A binder for this site on the DUF3820 family protein had to cover exposed leucines while accommodating the glutamates, asparagine and backbone groups among them. Burying hydrophobic surface generally helps binding, but burying a polar group without a partner carries a cost. None of the antibody Fv designs described here was made or assayed, so all structures and binding effects are predictions.

Target sequence: MNLGSSPDPNHLIELANYKMPFGKYEGRYLANIPEYYFVWFKQKGFPEGKLGRMMAEMYELKLNGLEGLVQKLIKK

Starting Fv: VH: EVQLVESGGGLVQPGGSLRLSCAASGFSSSYLNVHWVRQAPGKGLEWVASILASVGYTSYADSVKGRFTISADTSKNTAYLQMNSLRAEDTAVYYCARVETVDYSGTMNRGFAYWGQGTLVTVSS VL: DIQMTQSPSSLSASVGDRVTITCRASQSISYYLAWYQQKPGKAPKLLIYSASYLLSGVPSRFSGSRSGTDFTLTISSLQPEDFATYYCQQALNGPRTFGQGTKVEIK

Folding the sequences together gives this model.
Amino acid sequence: MNLGSSPDPNHLIELANYKMPFGKYEGRYLANIPEYYFVWFKQKGFPEGKLGRMMAEMYELKLNGLEGLVQKLIKK
Amino acid sequence: EVQLVESGGGLVQPGGSLRLSCAASGFSSSYLNVHWVRQAPGKGLEWVASILASVGYTSYADSVKGRFTISADTSKNTAYLQMNSLRAEDTAVYYCARVETVDYSGTMNRGFAYWGQGTLVTVSS
Amino acid sequence: DIQMTQSPSSLSASVGDRVTITCRASQSISYYLAWYQQKPGKAPKLLIYSASYLLSGVPSRFSGSRSGTDFTLTISSLQPEDFATYYCQQALNGPRTFGQGTKVEIK
């Protein structure tokens, strides 16, 4: 069976290195933002566009205990 | 209403194959993310495999790596567990499970809040 | 893999007793621990997530606590319907390993 999603081969790397562009955690990698902040956005609605999609994906990783995988991909 | 329904269990000989299905319905999330957990007769719970369709991620317990494959068909909102080279020790009830997405405390509920009824796989000569 | 060592393997108690079940993680899992109840022939039922948060609809006699890598499920006043097997589960990352279970029998 094929997955319905189509991850870019480098998508996890891009997700791991995506930084919050505003708010309390501006400039922080999404992977390093506390989970409560994502819960708040989930309840209120994630932003439109690419940021919102990246945040929703990071929310699913955190919910399923997999944020550590992308944290290892953060560029030093 | 939220539901997970497993199917595809049965009796199979060692070395045989089976495919289990987990049909999900009533969840508000557009992502199909599920976990398979098994329980041998009279034994405890053992995590088997996970799929997170949102990022194309799959993972497996060491005991099943190379023999089991987890996949998803998002158009059918269904996950699958293809079990090959089955052994007697794979005999178990197989559950699919899913985490809760709502958290009232600012902490994610990472527990498996939703479970199917289970499907029995018996591997025997 | 993170191992979860649960104790005791079984216990017997009377209705009204305070029951304590412990679970120790082989390494730090922060507060990412869940507790489940399972009755014979049924799927497990989530009771507690994040070490101490009761799932909606779970009786207040159930509570959870954490001290470092040691986690405790407490039933403050055991009821006849609490006769079941209880499992802890680490929820820090995959693999999502479970403890071996504690069977609670009513005397």

Numbering is sequential along each chain. Antibody residues carry the prefix VH or VL, and residues without one belong to the target.

In the starting model, VH L52, VH V55 and VH Y57 of CDR-H2 covered a patch formed by L12, L61, L66 and L69. In CDR-H3, VH V99, VH M108 and VH R110 surrounded L63, and the arginine also formed salt bridges with E35 and E67. VH N33 and VH H35 hydrogen-bonded to E60 and N64, respectively. Each trial modified the best design so far, called the parent sequence.

## Trial 1

VH Y31S/T101G with VL N93T was computed to be favorable and became the parent sequence. In CDR-H1, serine gave up the tyrosine's contact with E60, while the other two positions stayed at the fringe of the interface. The pose shifted: VH Y57 reached L12, VH V102 settled against V39 and Y59, and VH D103 lost a backbone hydrogen bond to Q43. Glycine may have let CDR-H3 settle differently, but no substitution was tested alone.

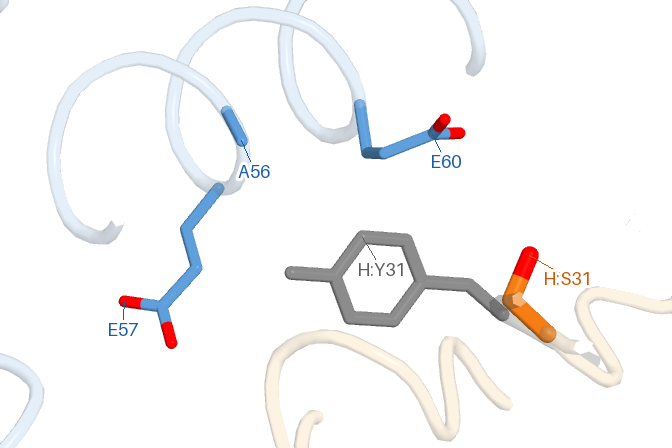
VH Y31S near A56, E57 and E60, with the old side chain gray, the new one orange and target residues blue. Each close-up shows one of several predicted models, with close polar atoms joined by dashes; only those that persist from model to model count as bonds in the text.

## Trial 2

VH S54I with VL S30Y ranked lower than the parent sequence. The CDR-H2 isoleucine lay against A56, E57 and E60, where serine had only grazed the glutamates, but VH Y57 lost L12 and L61. VL position 30, in CDR-L1, made no lasting contact before or after.

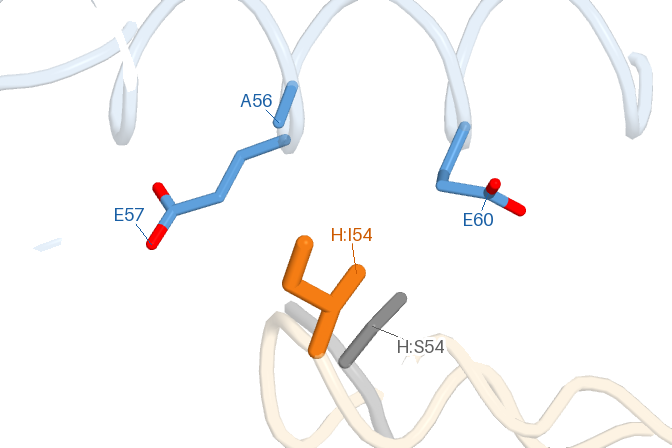
VH S54I beside A56, E57 and E60.

## Trial 3

The predicted effect of VH S54I alone was also negative. The same contacts formed at that position, and VH Y57 again left L12 and L61. Placing a branched hydrophobic group on an acidic surface probably did not repay the loss of leucine packing nearby.

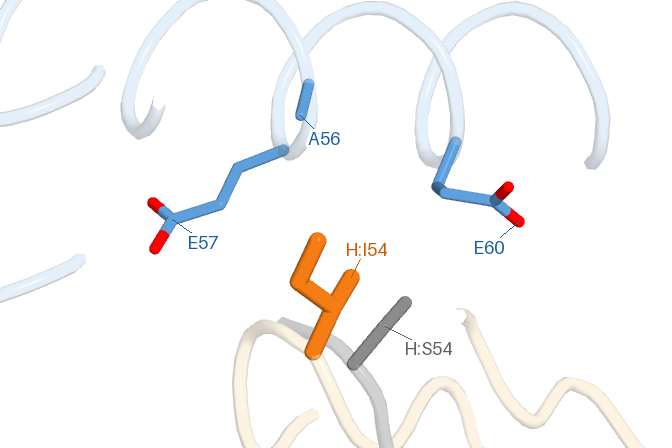
VH S54I with A56, E57 and E60.

## Trial 4

VH V99I was computed to be strongly unfavorable. At the base of CDR-H3, valine had touched both L63 and N64, whereas isoleucine kept only L63. The pose moved, and packing was lost between VH H35 and N64 and between VH L52 and both L61 and L66. This spot apparently had little room for even one more carbon.

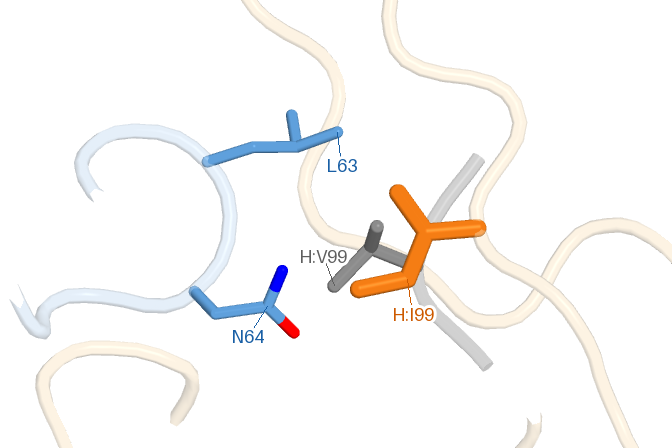
VH V99I next to L63 and N64.

## Trial 5

VL A91I ranked lower. The CDR-L3 alanine had brushed G65, but isoleucine found no stable contact, and VL R96 stopped packing against G65. The added bulk may have disturbed the loop's approach to the target backbone.

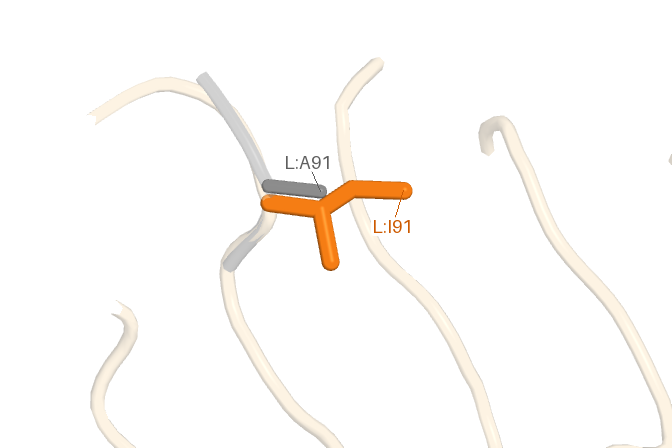
Close-up of VL A91I.

## Trial 6

VH G56P/Y57T had a positive predicted effect, and both substitutions were carried forward. Threonine kept L12 and L69 but gave up the tyrosine's contacts with L61 and L66. Proline lightly touched L3, P7, H11 and L12, where glycine had made no steady contact.

Around them, VH V55 gained a backbone hydrogen bond to H11, and in the framework VH T69 met S5 and VH A72 bonded to the backbone of L3. A stiffer, less bulky CDR-H2 plausibly accommodated the target's N-terminal segment better.

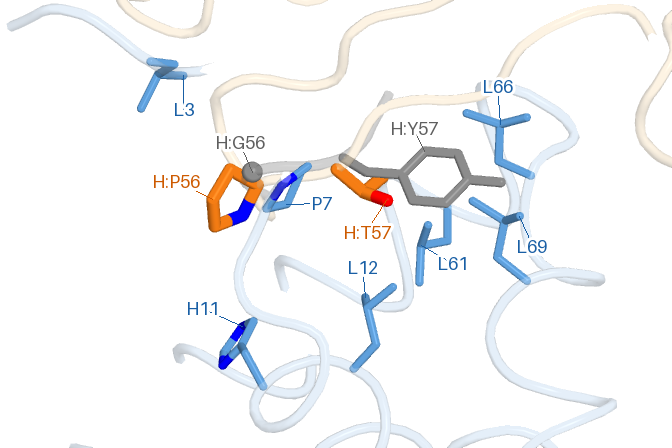
VH G56P/Y57T among L3, P7, H11, L12, L61, L66 and L69.

## Trial 7

VH T58G/G106L ranked far lower. Before the change, VH T58 had skimmed P7 and L69, and VH G106 had skimmed V39 and Q43. The variant could not be placed reliably on the target, so contacts could not explain the drop.

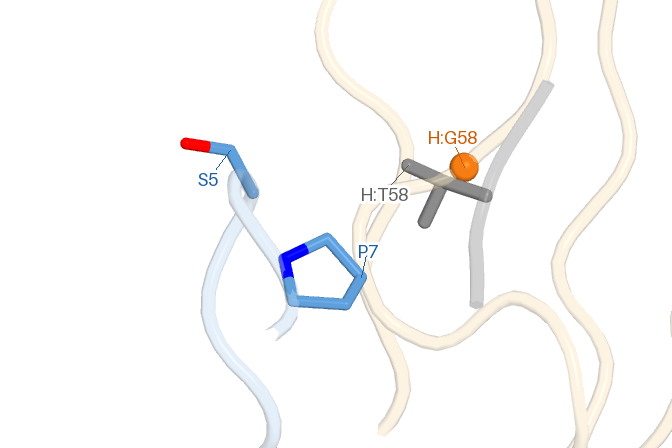
VH T58G, overlaid on the parent pose, near S5 and P7.

## Trial 8

VH S54T/R110A with VL L92G was computed to be unfavorable. Alanine still touched L63 but lacked the arginine's salt bridge to E35 and hydrogen bond to the K62 backbone. VH T54 remained peripheral, while CDR-L3 lost backbone hydrogen bonds to N64 and G65 and gained one to L63. Polar losses on either chain could have contributed.

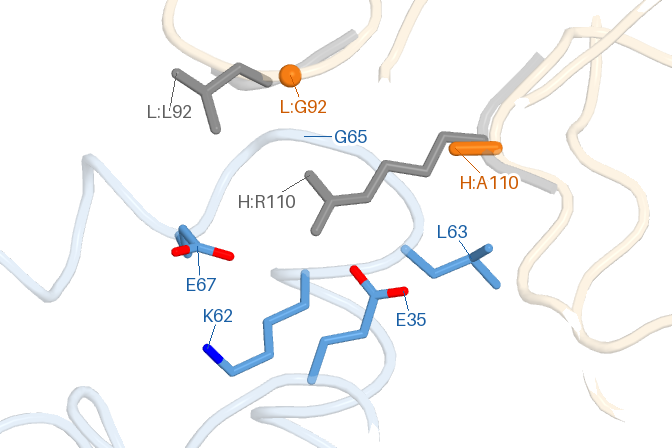
VH R110A and VL L92G with E35, K62, L63, G65 and E67.

## Trial 9

For VH P56Y/T57I with VL Y32T, the predicted effect was negative. The new tyrosine rested on L3, but isoleucine held only L12, and the links from VH V55 to H11 and VH T69 to S5 disappeared. In CDR-L1, threonine lost the contacts VL Y32 had made with E35. The reshaped CDR-H2 may have fitted less well, although its share was not isolated.

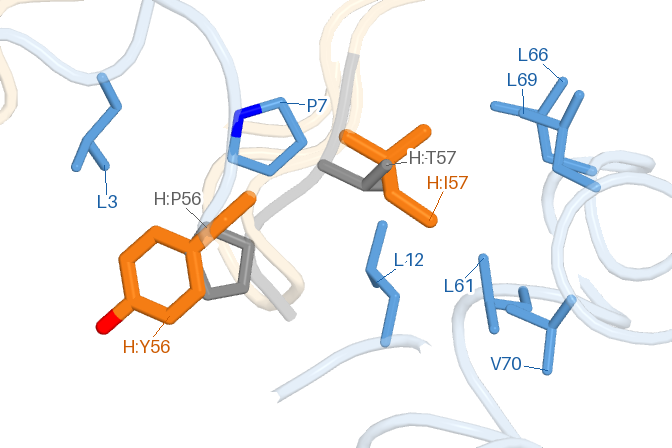
VH P56Y/T57I among L3, P7, L12, L61, L66, L69 and V70.

## Trial 10

VH T58R with VL T93S ranked about level with the parent sequence and was not kept. Arginine hydrogen-bonded to the backbone of L3 and S5, where threonine had made only glancing contacts nearby, but VH T69 lost S5. VL position 93 stayed loosely beside G65 and G68. Hydrogen bonds at an exposed edge compete with water, which may be why these brought no net gain.

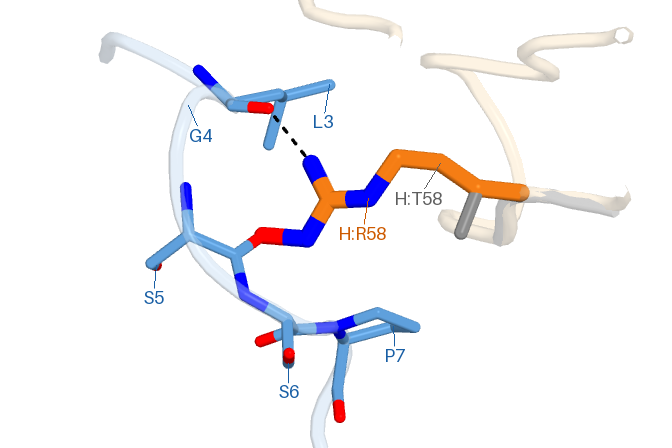
VH T58R alongside L3, G4, S5, S6 and P7.

## Trial 11

VH S59I/V99H ranked lower. Isoleucine contacted L66 in place of the serine's L69, and histidine kept L63 while adding a hydrogen bond to N64. However, VH H35 and VH L52 lost the same packing as in trial 4, again suggesting crowding at VH position 99.

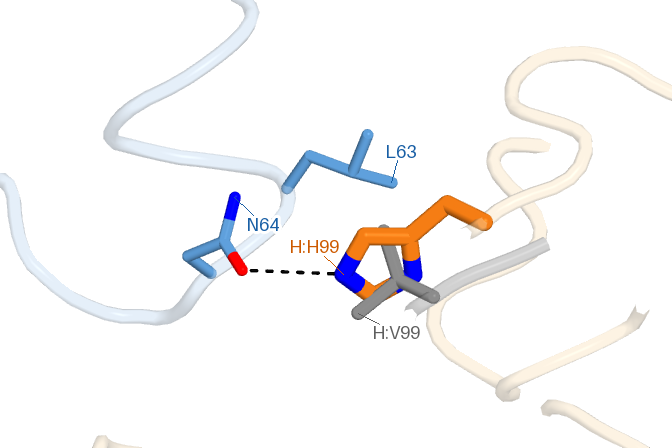
VH V99H next to L63 and N64.

## Trial 12

VH N109I was computed to be favorable and entered the parent sequence. Both old and new side chains only grazed L63, so the benefit was probably indirect. Neighboring VH M108 gained a backbone hydrogen bond to E35, and VL L92 gained packing and a backbone hydrogen bond with E67. In exchange, VL Y32 left E35 and VH V102 left Y59. Isoleucine may have altered how CDR-H3 sat against the light chain.

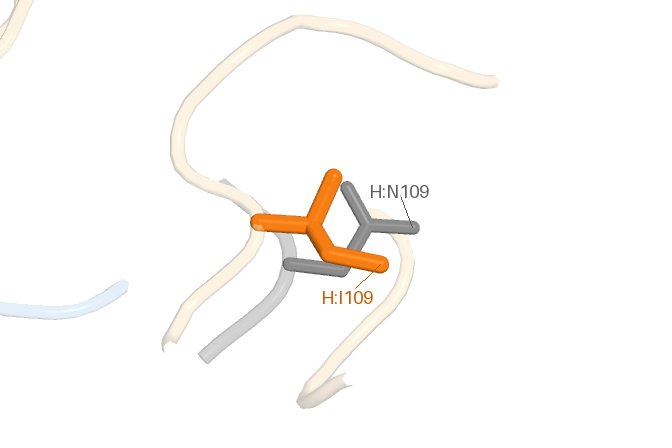
Close-up of VH N109I.

## Trial 13

The predicted effect of VL L92M/G94D was roughly neutral, and the parent sequence stood. Methionine lost the leucine's backbone hydrogen bonds with E67 and G68. Aspartate, replacing a loosely placed glycine, touched L66 and took over the backbone bond to G65 from VL T93. New CDR-H2 contacts with L69 may have helped offset the losses, which included the salt bridge from VH R110 to E67.

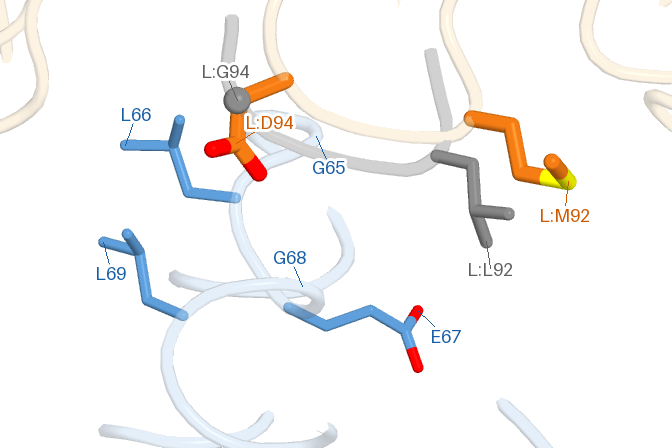
VL L92M/G94D along G65, L66, E67, G68 and L69.

## Trial 14

VH V55F/S59V/V99I had a strongly negative predicted effect. Phenylalanine retained E57 and L61 but lost the backbone bond to H11, and VH T57 moved from L12 to P7 and L69. VH V59 reached L66, while VH I99 kept both L63 and N64. Because VH V99I had been very costly alone, the other two substitutions could not be judged.

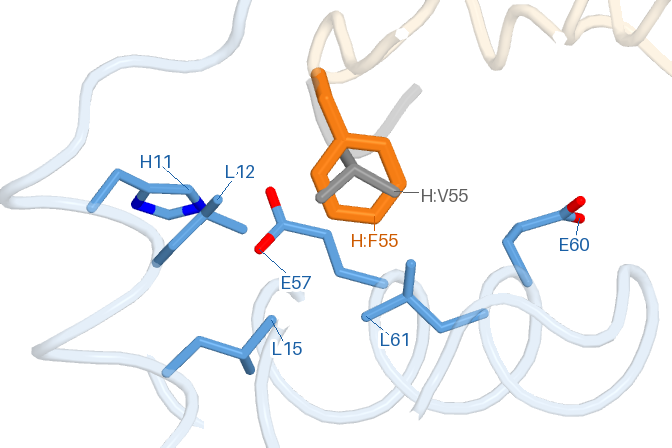
VH V55F among H11, L12, L15, E57, E60 and L61.

## Trial 15

VH R110V with VL R96W ranked far lower. The VH arginine had paired with E35 and E67, and the VL arginine had bonded to the N64 backbone while lying against G65 and L66. No dependable pose emerged for the variant. Hydrophobic replacements plausibly left those acids and backbone oxygens without partners.

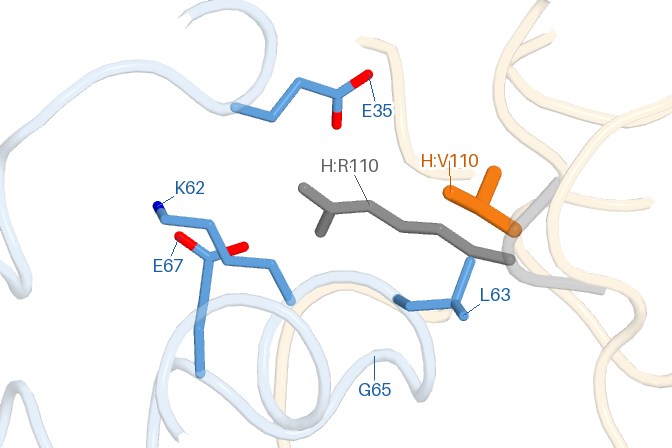
VH R110V, overlaid on the parent pose, with E35, K62, L63, G65 and E67.

## Trial 16

VH R110N with VL G94D was computed to be about neutral and was not adopted. Asparagine lost both salt bridges and the K62 hydrogen bond, barely reaching L63. VL D94 bonded to the G65 backbone and joined VH T57 and VH S59 on L69, while VH T74 gained a backbone bond to M1. Either these gains compensated, or the salt bridges were worth less than they appeared.

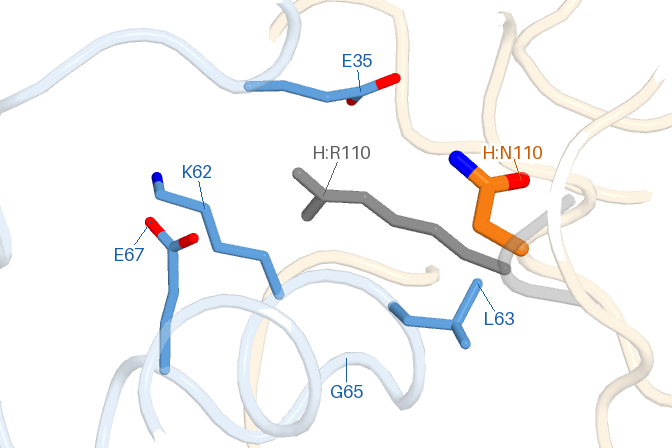
VH R110N with E35, K62, L63, G65 and E67.

## Trial 17

VH L52I/P56F with VL T93P was computed to be strongly unfavorable. The two VH positions kept their partners and added E60 and M1, respectively, but VH V55 lost its bond to H11 and VH T57 lost L12. In CDR-L3, proline touched E67 instead of G68 and lacked the backbone bond to G65, possibly because it has no amide hydrogen to donate.

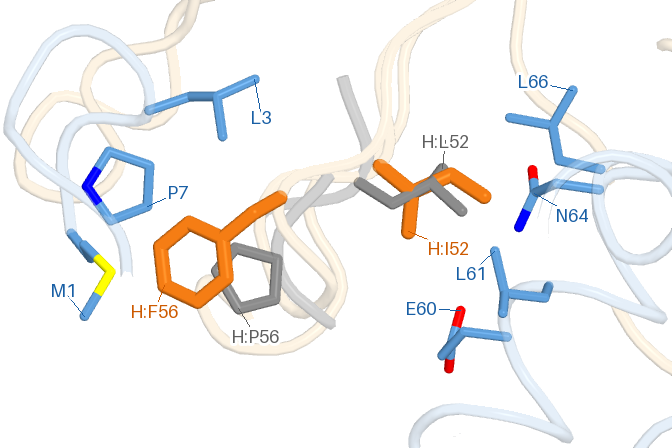
VH L52I/P56F among M1, L3, P7, E60, L61, N64 and L66.

## Trial 18

VH S50K/I51L/G101S ranked far lower. The original residues had made only faint contact with L66, L3 and L63, respectively. The variant's pose was too uncertain to reveal a cause.

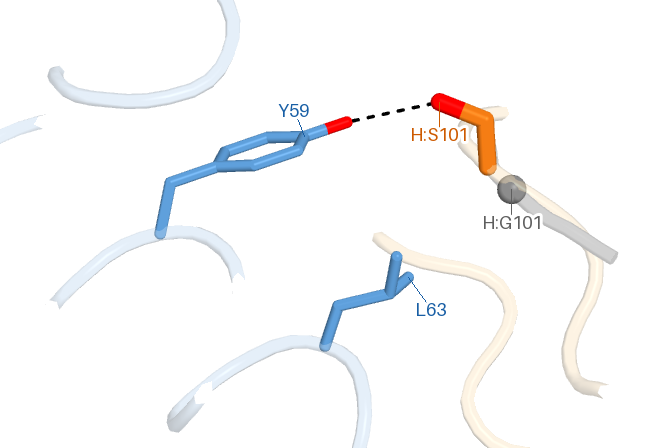
VH G101S, overlaid on the parent pose, near Y59 and L63.

## The resulting design

The best design came from trial 12 and ranked far higher than the starting Fv, with a confidently predicted interface. It carried VH Y31S/G56P/Y57T/T101G/N109I and VL N93T.

Final Fv: VH: EVQLVESGGGLVQPGGSLRLSCAASGFSSSSLNVHWVRQAPGKGLEWVASILASVPTTSYADSVKGRFTISADTSKNTAYLQMNSLRAEDTAVYYCARVEGVDYSGTMIRGFAYWGQGTLVTVSS VL: DIQMTQSPSSLSASVGDRVTITCRASQSISYYLAWYQQKPGKAPKLLIYSASYLLSGVPSRFSGSRSGTDFTLTISSLQPEDFATYYCQQALTGPRTFGQGTKVEIK

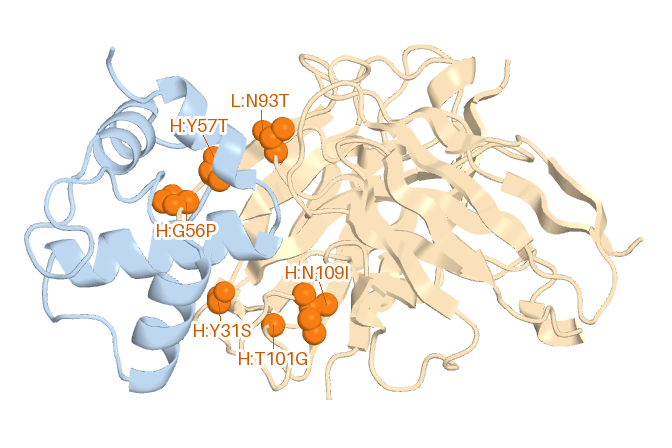
The final complex, with the target pale blue, the Fv pale orange and the substituted side chains as orange spheres.

The predictions favored closely fitted hydrophobic side chains at the center: VH L52 and VH V55 on L61, VH V99 on L63, and VH M108 across V39, Y59 and L63. Polar partners accompanied them, with VH N33 at E60, VH H35 and VL R96 at N64, and the CDR-L3 backbone along G65, E67 and G68. VH R110 matched E35 and E67, although asparagine was tolerated there alongside VL G94D. The compact pair VH P56/T57 was favored near the target's N-terminus, as was VH I109 just behind the interface.

The predictions argued against enlarging VH V99 or placing isoleucine at VH position 54 or VL position 91. Less certainly, since they appeared only in combinations, aromatic residues at VH positions 55 and 56 and hydrophobic replacement of both interface arginines were also disfavored. Overall, the models favored the fit of whole loops over extra contacts from a single larger side chain.